The target was an ADP-ribosylation factor GTPase-activating protein from Tieghemiomyces parasiticus, possibly just one domain of it. Its binding site spanned a helical stretch and the neighboring strands and loops, a mix of hydrophobic and charged surface.

The target sequence: MEVVGRLQALLREPSNSTCADCDESGPRWASVNLGIFICLRCSGIHRSLGTHLSQVRSVDLDRWEEVHVDTMQRVGNERARVYWSRTGRHLLAANPHDDR

The starting binder, a 93-residue miniprotein: MDKERLKKAIELAEEKVAELLNGMIELLLEGIYSYEDYIDNRVSKKFSIDVDGVRYIVFLDVVQIDKEEGIYVVIIHIFENGKIVYATLYRVN

Predicted structure:
């Protein structure tokens, strides 16, 4: 039940194996408040939005806490993509209460 | 997008990174970092590069991987008119 082990299990899920924003394979970055895994390129886009909208962490380079992994587990790329397809909204940070 | 202009912008950005790198590593050695709300070993800077009248915005991050071994990762994102045009990372020691 370690944070690192939980994070690696989430990354093995097929829905998380491609970037939430652009479908590049093998994302190693995340928005830990939006609950999505993203590629290096999209991590820069999220960073440019500001930390009030997206809080970026690297799977490989940054420390992770249980709260971050809990959020990734609750949301994940599958739920995010379903939300986008139903609402036409690509940026999840516009409404932080839409993570159900 | 002008590929030659972008290539020049990347070259100039990397030259600026080389000038900034040691100072950013010194901040990390002092325990000073830029990532708000988190205990990360990361320092960040933002600067611009102008090529042929076009302004590029550069986000630079330096991450301390191993203080004792002197291992760091450099992360570079370059934007033109709010759109990302380049992203890379590499290790330095």
């Amino acid at each position: 039940m370690e944070v690192v082990g939980r994070l690696q299990a989430l990354l093995r899920e097929p829905s998380n194996s491609t970037c939430a924003d652009c479908d590049e394979s093998g994302p190693r970055w995340a928005s830990v408040n939006l609950g999505i895994f993203i590629c290096l390129r999209c991590s820069g886009i999220h960073r440019s939005l500001g930390t009030h909208l997206s809080q970026v962490r690297s799977v490989d380079l940054d420390r992770w806490e249980e709260v971050h992994v809990d959020t990734m587990q609750r949301v994940g790329n599958e739920r995010a993509r379903v939300y986008w397809s139903r609402t036409g909204r690509h940026l999840l940070a516009a409404n932080p209460h839409d993570d159900r | 997008m002008d590929k030659e202009r972008l290539k020049k912008a990347i070259e100039l950005a990397e030259e600026k990174v080389a000038e900034l790198l040691n100072g950013m590593i010194e901040l990390l050695l002092e325990g000073i970092y830029s990532y708000e709300d988190y205990i990360d070993n990361r320092v960040s800077k933002k600067f611009s590069i102008d090529v042929d009248g076009v302004r590029y915005i550069v986000f630079l991050d330096v991450v301390q991987i191993d203080k004792e071994e002197g291992i760091y990762v450099v992360i570079i994102h370059i934007f033109e008119n709010g759109k990302i045009v380049y992203a890379t990372l590499y290790r330095v020691n």

On the target, the helical stretch ran from Leu40 to Ser48, with Trp29, Arg57, Leu61 and Asp62 nearby. Each design edited the parent sequence, meaning the best binder so far, and was compared with it. All structures and outcomes here are model predictions, untested by experiment.

The first design changed tyrosine 35 to aspartate, valine 73 to isoleucine, histidine 77 to phenylalanine and phenylalanine 79 to tryptophan. Computed binding went down sharply, and no reliable pose emerged. In the parent, Val73 had touched the target's Leu61, His77 had hydrogen-bonded to the backbone of its Leu40 and Gly44, and Phe79 had covered its Gly44, Ile45 and Ser48. Larger side chains may have crowded this surface, but no single edit could be blamed.

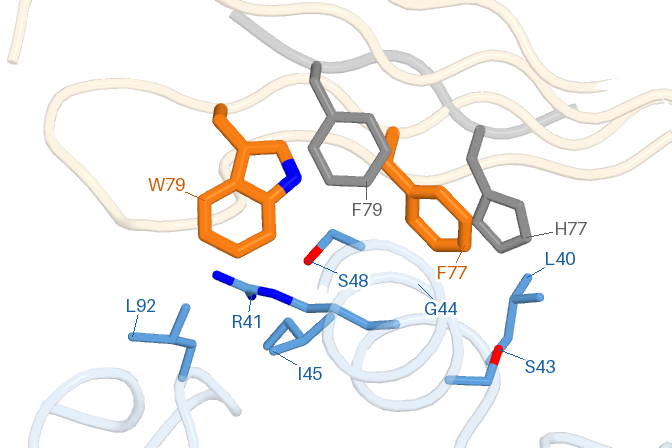
Histidine 77 to phenylalanine and phenylalanine 79 to tryptophan near target Leu40, Gly44, Ile45 and Ser48, with old side chains gray, new ones orange and target residues blue. The close-ups each come from a single predicted structure, whose polar contacts are dashed; the text follows the consensus of the predictions, so the two can differ.

Changing isoleucine 39 to threonine was strongly disfavored by the calculation, which could no longer place the binder with confidence. This loop residue had made no consistent contact with the target, so the contacts did not explain the loss.

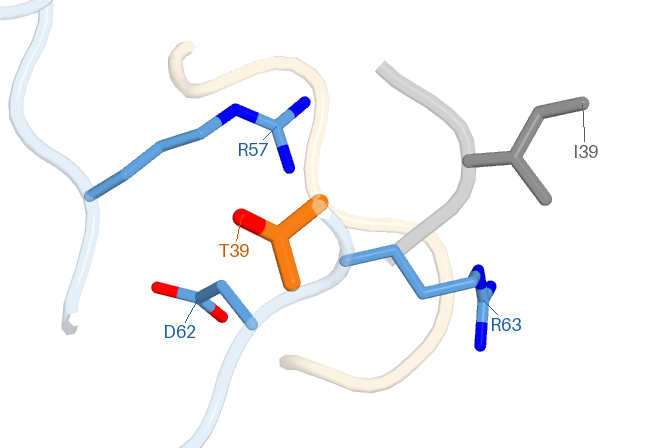
Isoleucine 39 to threonine, overlaid on the parent's pose near target Arg57, Asp62 and Arg63.

Phenylalanine 59 to leucine, in the binder's second strand, left computed binding about level. The ring had rested on the target's Ser48, whereas leucine only grazed its Gly44. That ring contact seemed dispensable, but the edit offered no gain and was not kept.

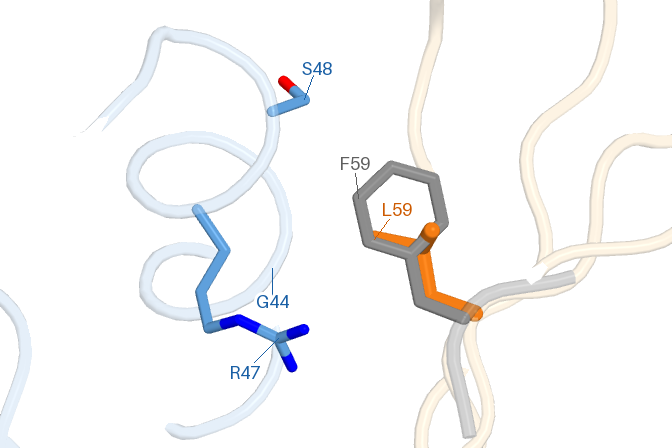
Phenylalanine 59 to leucine beside target Gly44, Arg47 and Ser48.

Arginine 42 to methionine, together with serine 44 to aspartate, was predicted to destabilize the complex severely. No dependable pose remained. In the binder's first strand, Arg42 had formed a salt bridge with the target's Asp62, despite lying near the like charge of its Arg47, which Ser44 only brushed. Losing the bridge was a plausible cause, though the edits were not separated.

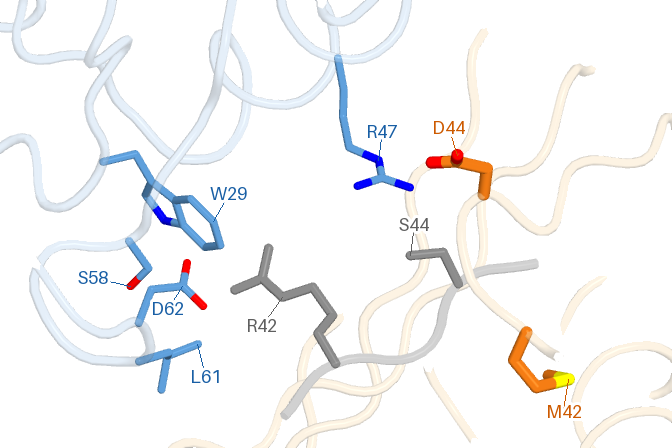
Arginine 42 to methionine and serine 44 to aspartate, overlaid on the parent's pose near target Arg47 and Asp62.

With isoleucine 39 to leucine and leucine 89 to glutamate, computed binding went up. Leu39 packed against the target's Arg57 and Asp62, where isoleucine had found no lasting contact, and the binder's Asn41 gained a hydrogen bond to that same aspartate. Glu89, in the fourth strand, still leaned on the target's Leu40. Leucine's different branching may have helped the loop settle, although either edit could have contributed. Both entered the parent sequence.

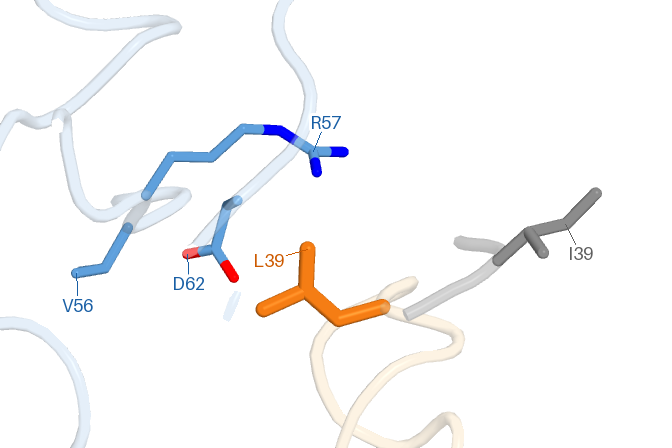
Isoleucine 39 to leucine near target Val56, Arg57 and Asp62, with the old binder overlaid on the new pose.

For aspartate 61 to tyrosine, in the second strand, the predicted effect was strongly negative. Tyrosine lay against the target's Arg47 but could not replace the aspartate's salt bridge to it. The binder also lost links from Asp40 to target Arg63, Asn41 to target Asp62 and Val63 to target Leu61. The charge pair apparently helped hold a wider area in place.

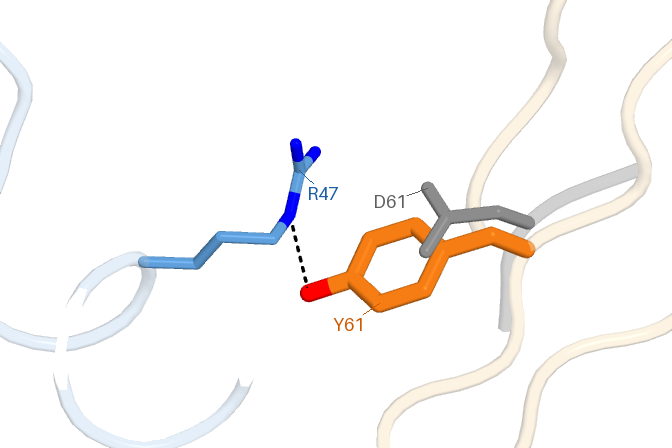
Aspartate 61 to tyrosine beside target Arg47.

The next design combined tyrosine 38 to phenylalanine, histidine 77 to phenylalanine, threonine 88 to leucine and glutamate 89 to leucine. Computed binding fell steeply, leaving the pose uncertain. Tyr38 had contacted the target's Thr51, while the other three had sat at its Leu40, Thr88 only marginally. Every edit removed a polar group, but which ones mattered was unresolved.

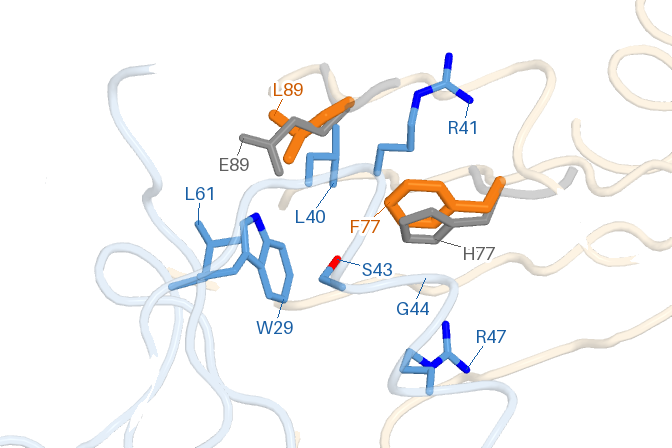
Histidine 77 to phenylalanine and glutamate 89 to leucine, overlaid on the parent's pose near target Trp29, Leu40 and Gly44.

Aspartate 37 to threonine was predicted to stabilize the complex. This loop residue gave up its salt bridge with the target's Arg47 and packed against the arginine instead, while the binder's neighboring Glu36 took over the pairing. The loop thus supplied both packing and charge, a likely reason for the gain. Thr37 was carried forward.

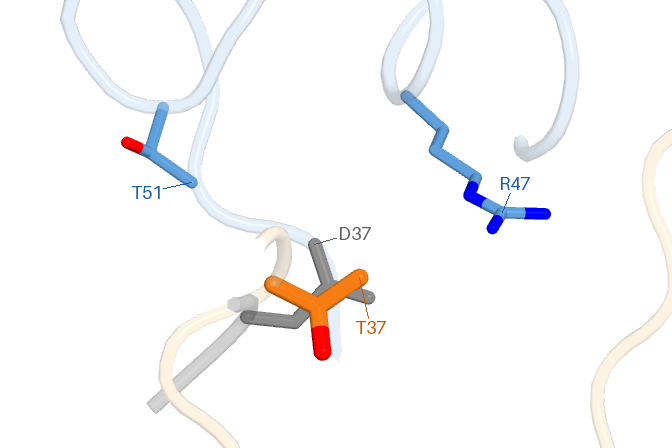
Aspartate 37 to threonine near target Arg47 and Thr51.

The calculation heavily disfavored aspartate 61 to glycine paired with phenylalanine 79 to tryptophan, and found no convincing pose. Glycine removed a salt bridge to the target's Arg47, and tryptophan enlarged a ring that had lain on its Gly44 and Ser48. The earlier result at binder position 61 suggested that the missing charge might suffice, leaving tryptophan's role unclear.

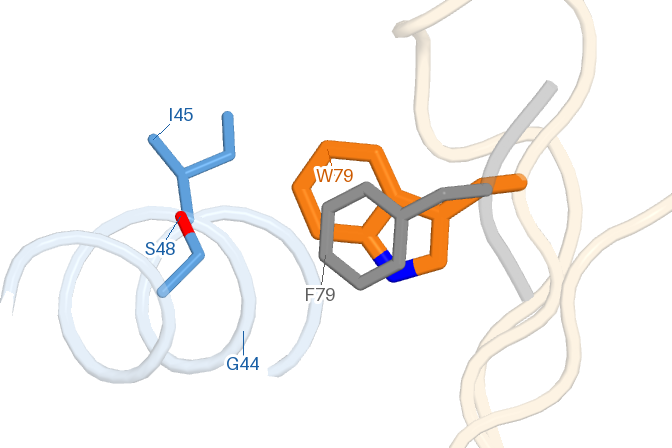
Phenylalanine 79 to tryptophan near target Gly44, Ile45 and Ser48.

Arginine 42 to lysine with isoleucine 84 to tyrosine also had a large negative predicted effect, without a trustworthy pose. Lysine kept the positive charge but may have reached the target's Asp62 less well. Ile84, in the fourth strand, had made a backbone hydrogen bond to the target's Arg41 and nestled against that residue and its Ile45, where a tyrosine ring might not fit. Either explanation remained possible.

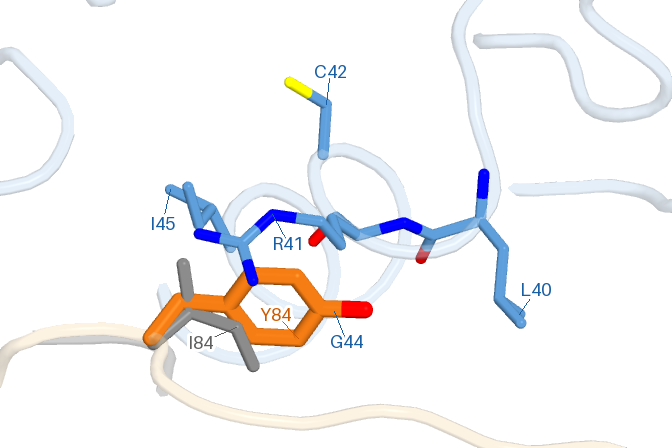
Isoleucine 84 to tyrosine, overlaid on the parent's pose near target Arg41, Gly44 and Ile45.

When glutamate 36 was changed to aspartate and aspartate 40 to glutamate, computed binding went down. Asp36 lost the salt bridge to the target's Arg47 and merely skimmed its Thr51, probably because the shorter side chain lacked the reach. Binder position 40 had no stable contact before or after, and a new contact between the binder's Tyr38 and the target's Gln55 did not make up the difference.

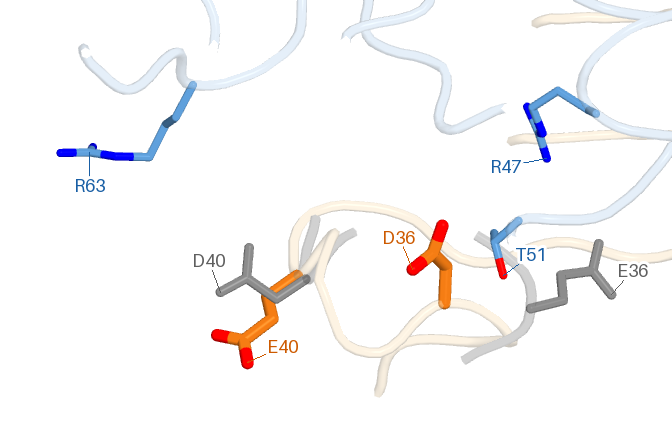
Glutamate 36 to aspartate and aspartate 40 to glutamate near target Arg47, Thr51 and Arg63.

Aspartate 61 to asparagine plus glutamate 89 to lysine was predicted to destabilize the complex greatly, and the binder had no clear placement. Asparagine preserved the shape but not the charge that had paired with the target's Arg47, while lysine reversed the charge beside its Leu40. The result fitted a need for an acid at binder position 61, without isolating it.

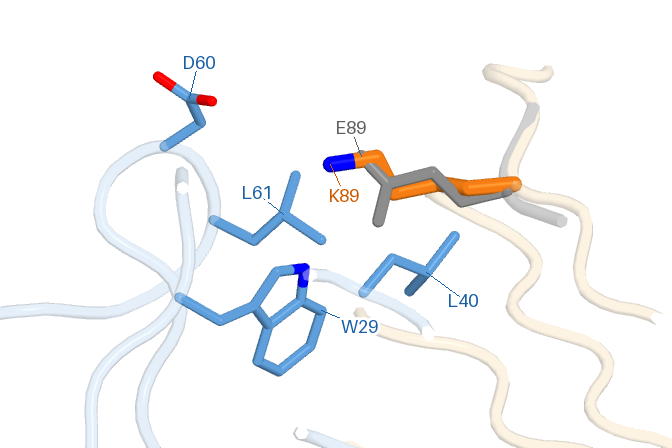
Glutamate 89 to lysine, overlaid on the parent's pose near target Trp29, Leu40 and Leu61.

Leucine 29 to glutamate with histidine 77 to phenylalanine was favored by the calculation. Binder position 29, in the helix, made no persistent target contact either way. In the third strand, Phe77 traded histidine's backbone hydrogen bonds for packing on the target's Leu40, Gly44 and Arg47. Around it, the binder's Phe59 gained contact with target Ser48, and Ile84 met target Gly44 as Phe79 left it.

Glycine leaves a helix surface open to a flat ring, which may explain the gain, though Glu29 could have shared the credit. The earlier losses involving Phe77 may therefore have come from its companion edits. Both edits were kept.

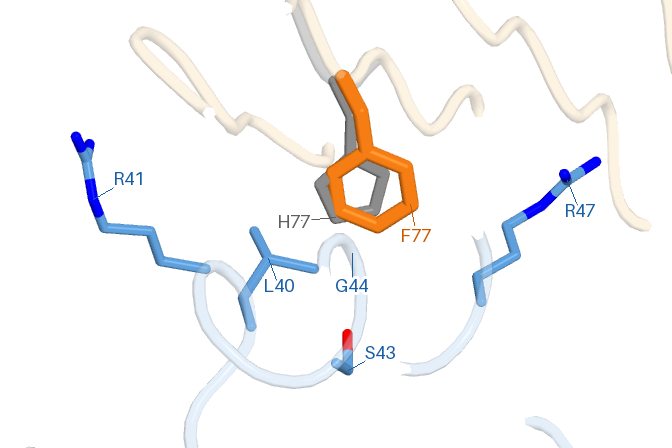
Histidine 77 to phenylalanine near target Leu40, Gly44 and Arg47.

Another design changed alanine 13 to valine, leucine 20 to glutamate, glutamine 64 to glutamate and threonine 88 to valine, and its predicted effect was positive. The first three positions had no regular target contact, and Val88 touched the target's Leu40 as lightly as threonine had. The binder's Ser44 even lost a hydrogen bond to target Arg47. The contacts did not account for the improvement, but all four edits joined the parent sequence.

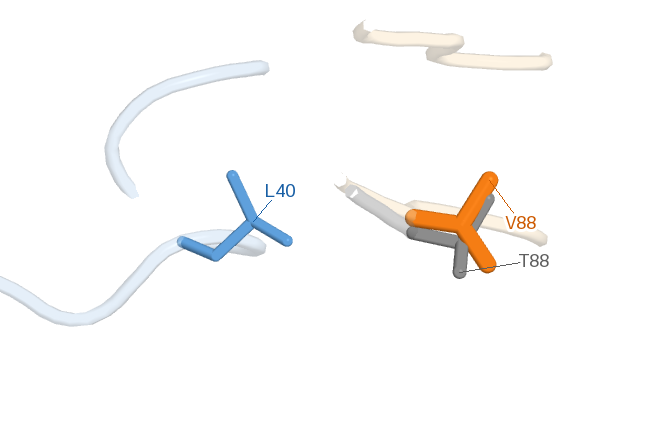
Threonine 88 to valine beside target Leu40.

Phenylalanine 77 to alanine lowered computed binding. The ring had covered the target's Leu40 and Gly44, whereas alanine scarcely reached the glycine. Made alone, this edit supported the idea that the spot needed a sizable side chain to fill it.

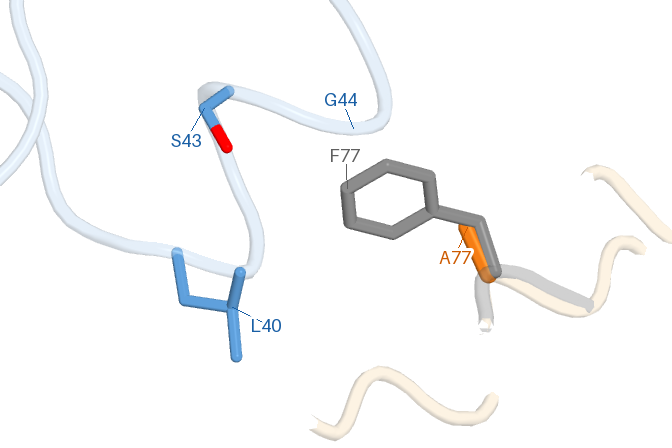
Phenylalanine 77 to alanine near target Leu40, Ser43 and Gly44.

Arginine 42 to leucine sent computed binding far down. The salt bridge with the target's Asp62 vanished, and leucine found no steady partner. The adjacent binder loop also rearranged: Thr37 left target Arg47, Tyr38 moved from target Thr51 to Arg47 and Val56, and Leu39 shifted from target Arg57 to Trp29. The arginine appeared to anchor that loop as well as supply a charge.

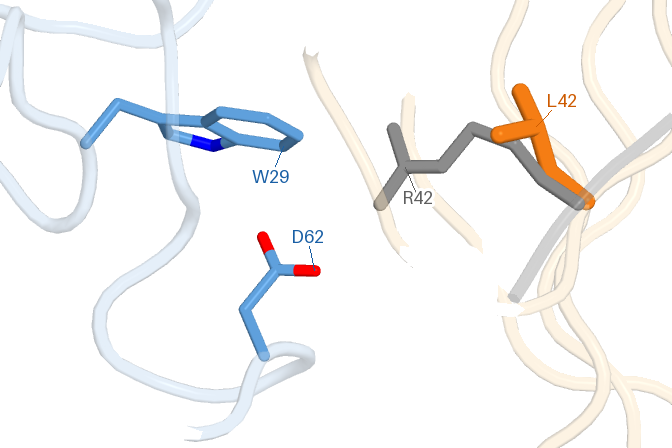
Arginine 42 to leucine near target Trp29 and Asp62.

The best design overall was therefore the one that added Val13, Glu20, Glu64 and Val88 to the earlier Glu29, Thr37, Leu39, Phe77 and Glu89. Its predicted binding was far better than the starting binder's, and its interface was modelled with confidence.

The final sequence: MDKERLKKAIELVEEKVAEELNGMIELLEEGIYSYETYLDNRVSKKFSIDVDGVRYIVFLDVVEIDKEEGIYVVIIFIFENGKIVYAVEYRVN

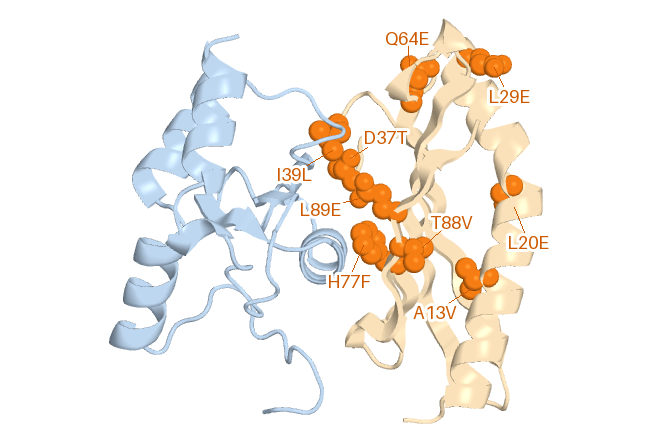
The whole final complex, with the target pale blue, the binder pale orange and side chains that differ from the start shown as orange spheres.

The predictions favored a binder that paired with the target's charges. Asp61 and the long Glu36 met target Arg47, while Arg42 bridged to target Asp62, supported by a hydrogen bond from Asn41. In the binder's loop, the preferred arrangement placed Thr37 against target Arg47 and Leu39 against target Arg57 and Asp62.

They also favored hydrophobic cover for the target's helix from Leu40 to Ser48, supplied by a ring at binder position 77 along with Phe79, Ile84 and Ala87, with leucine tolerated at position 59. At the edge, the binder's Ile65 and Val73 met target Leu61, Ile75 packed on target Trp29, and Glu89 hydrogen-bonded to that tryptophan, though none was tested alone.

The calculations argued against replacing the binder's Arg42 or Asp61, putting threonine at 39 or trimming the ring at 77. Shortening Glu36 and placing larger aromatics at 79 or 84 also looked unfavorable, but those edits were only ever tried alongside others.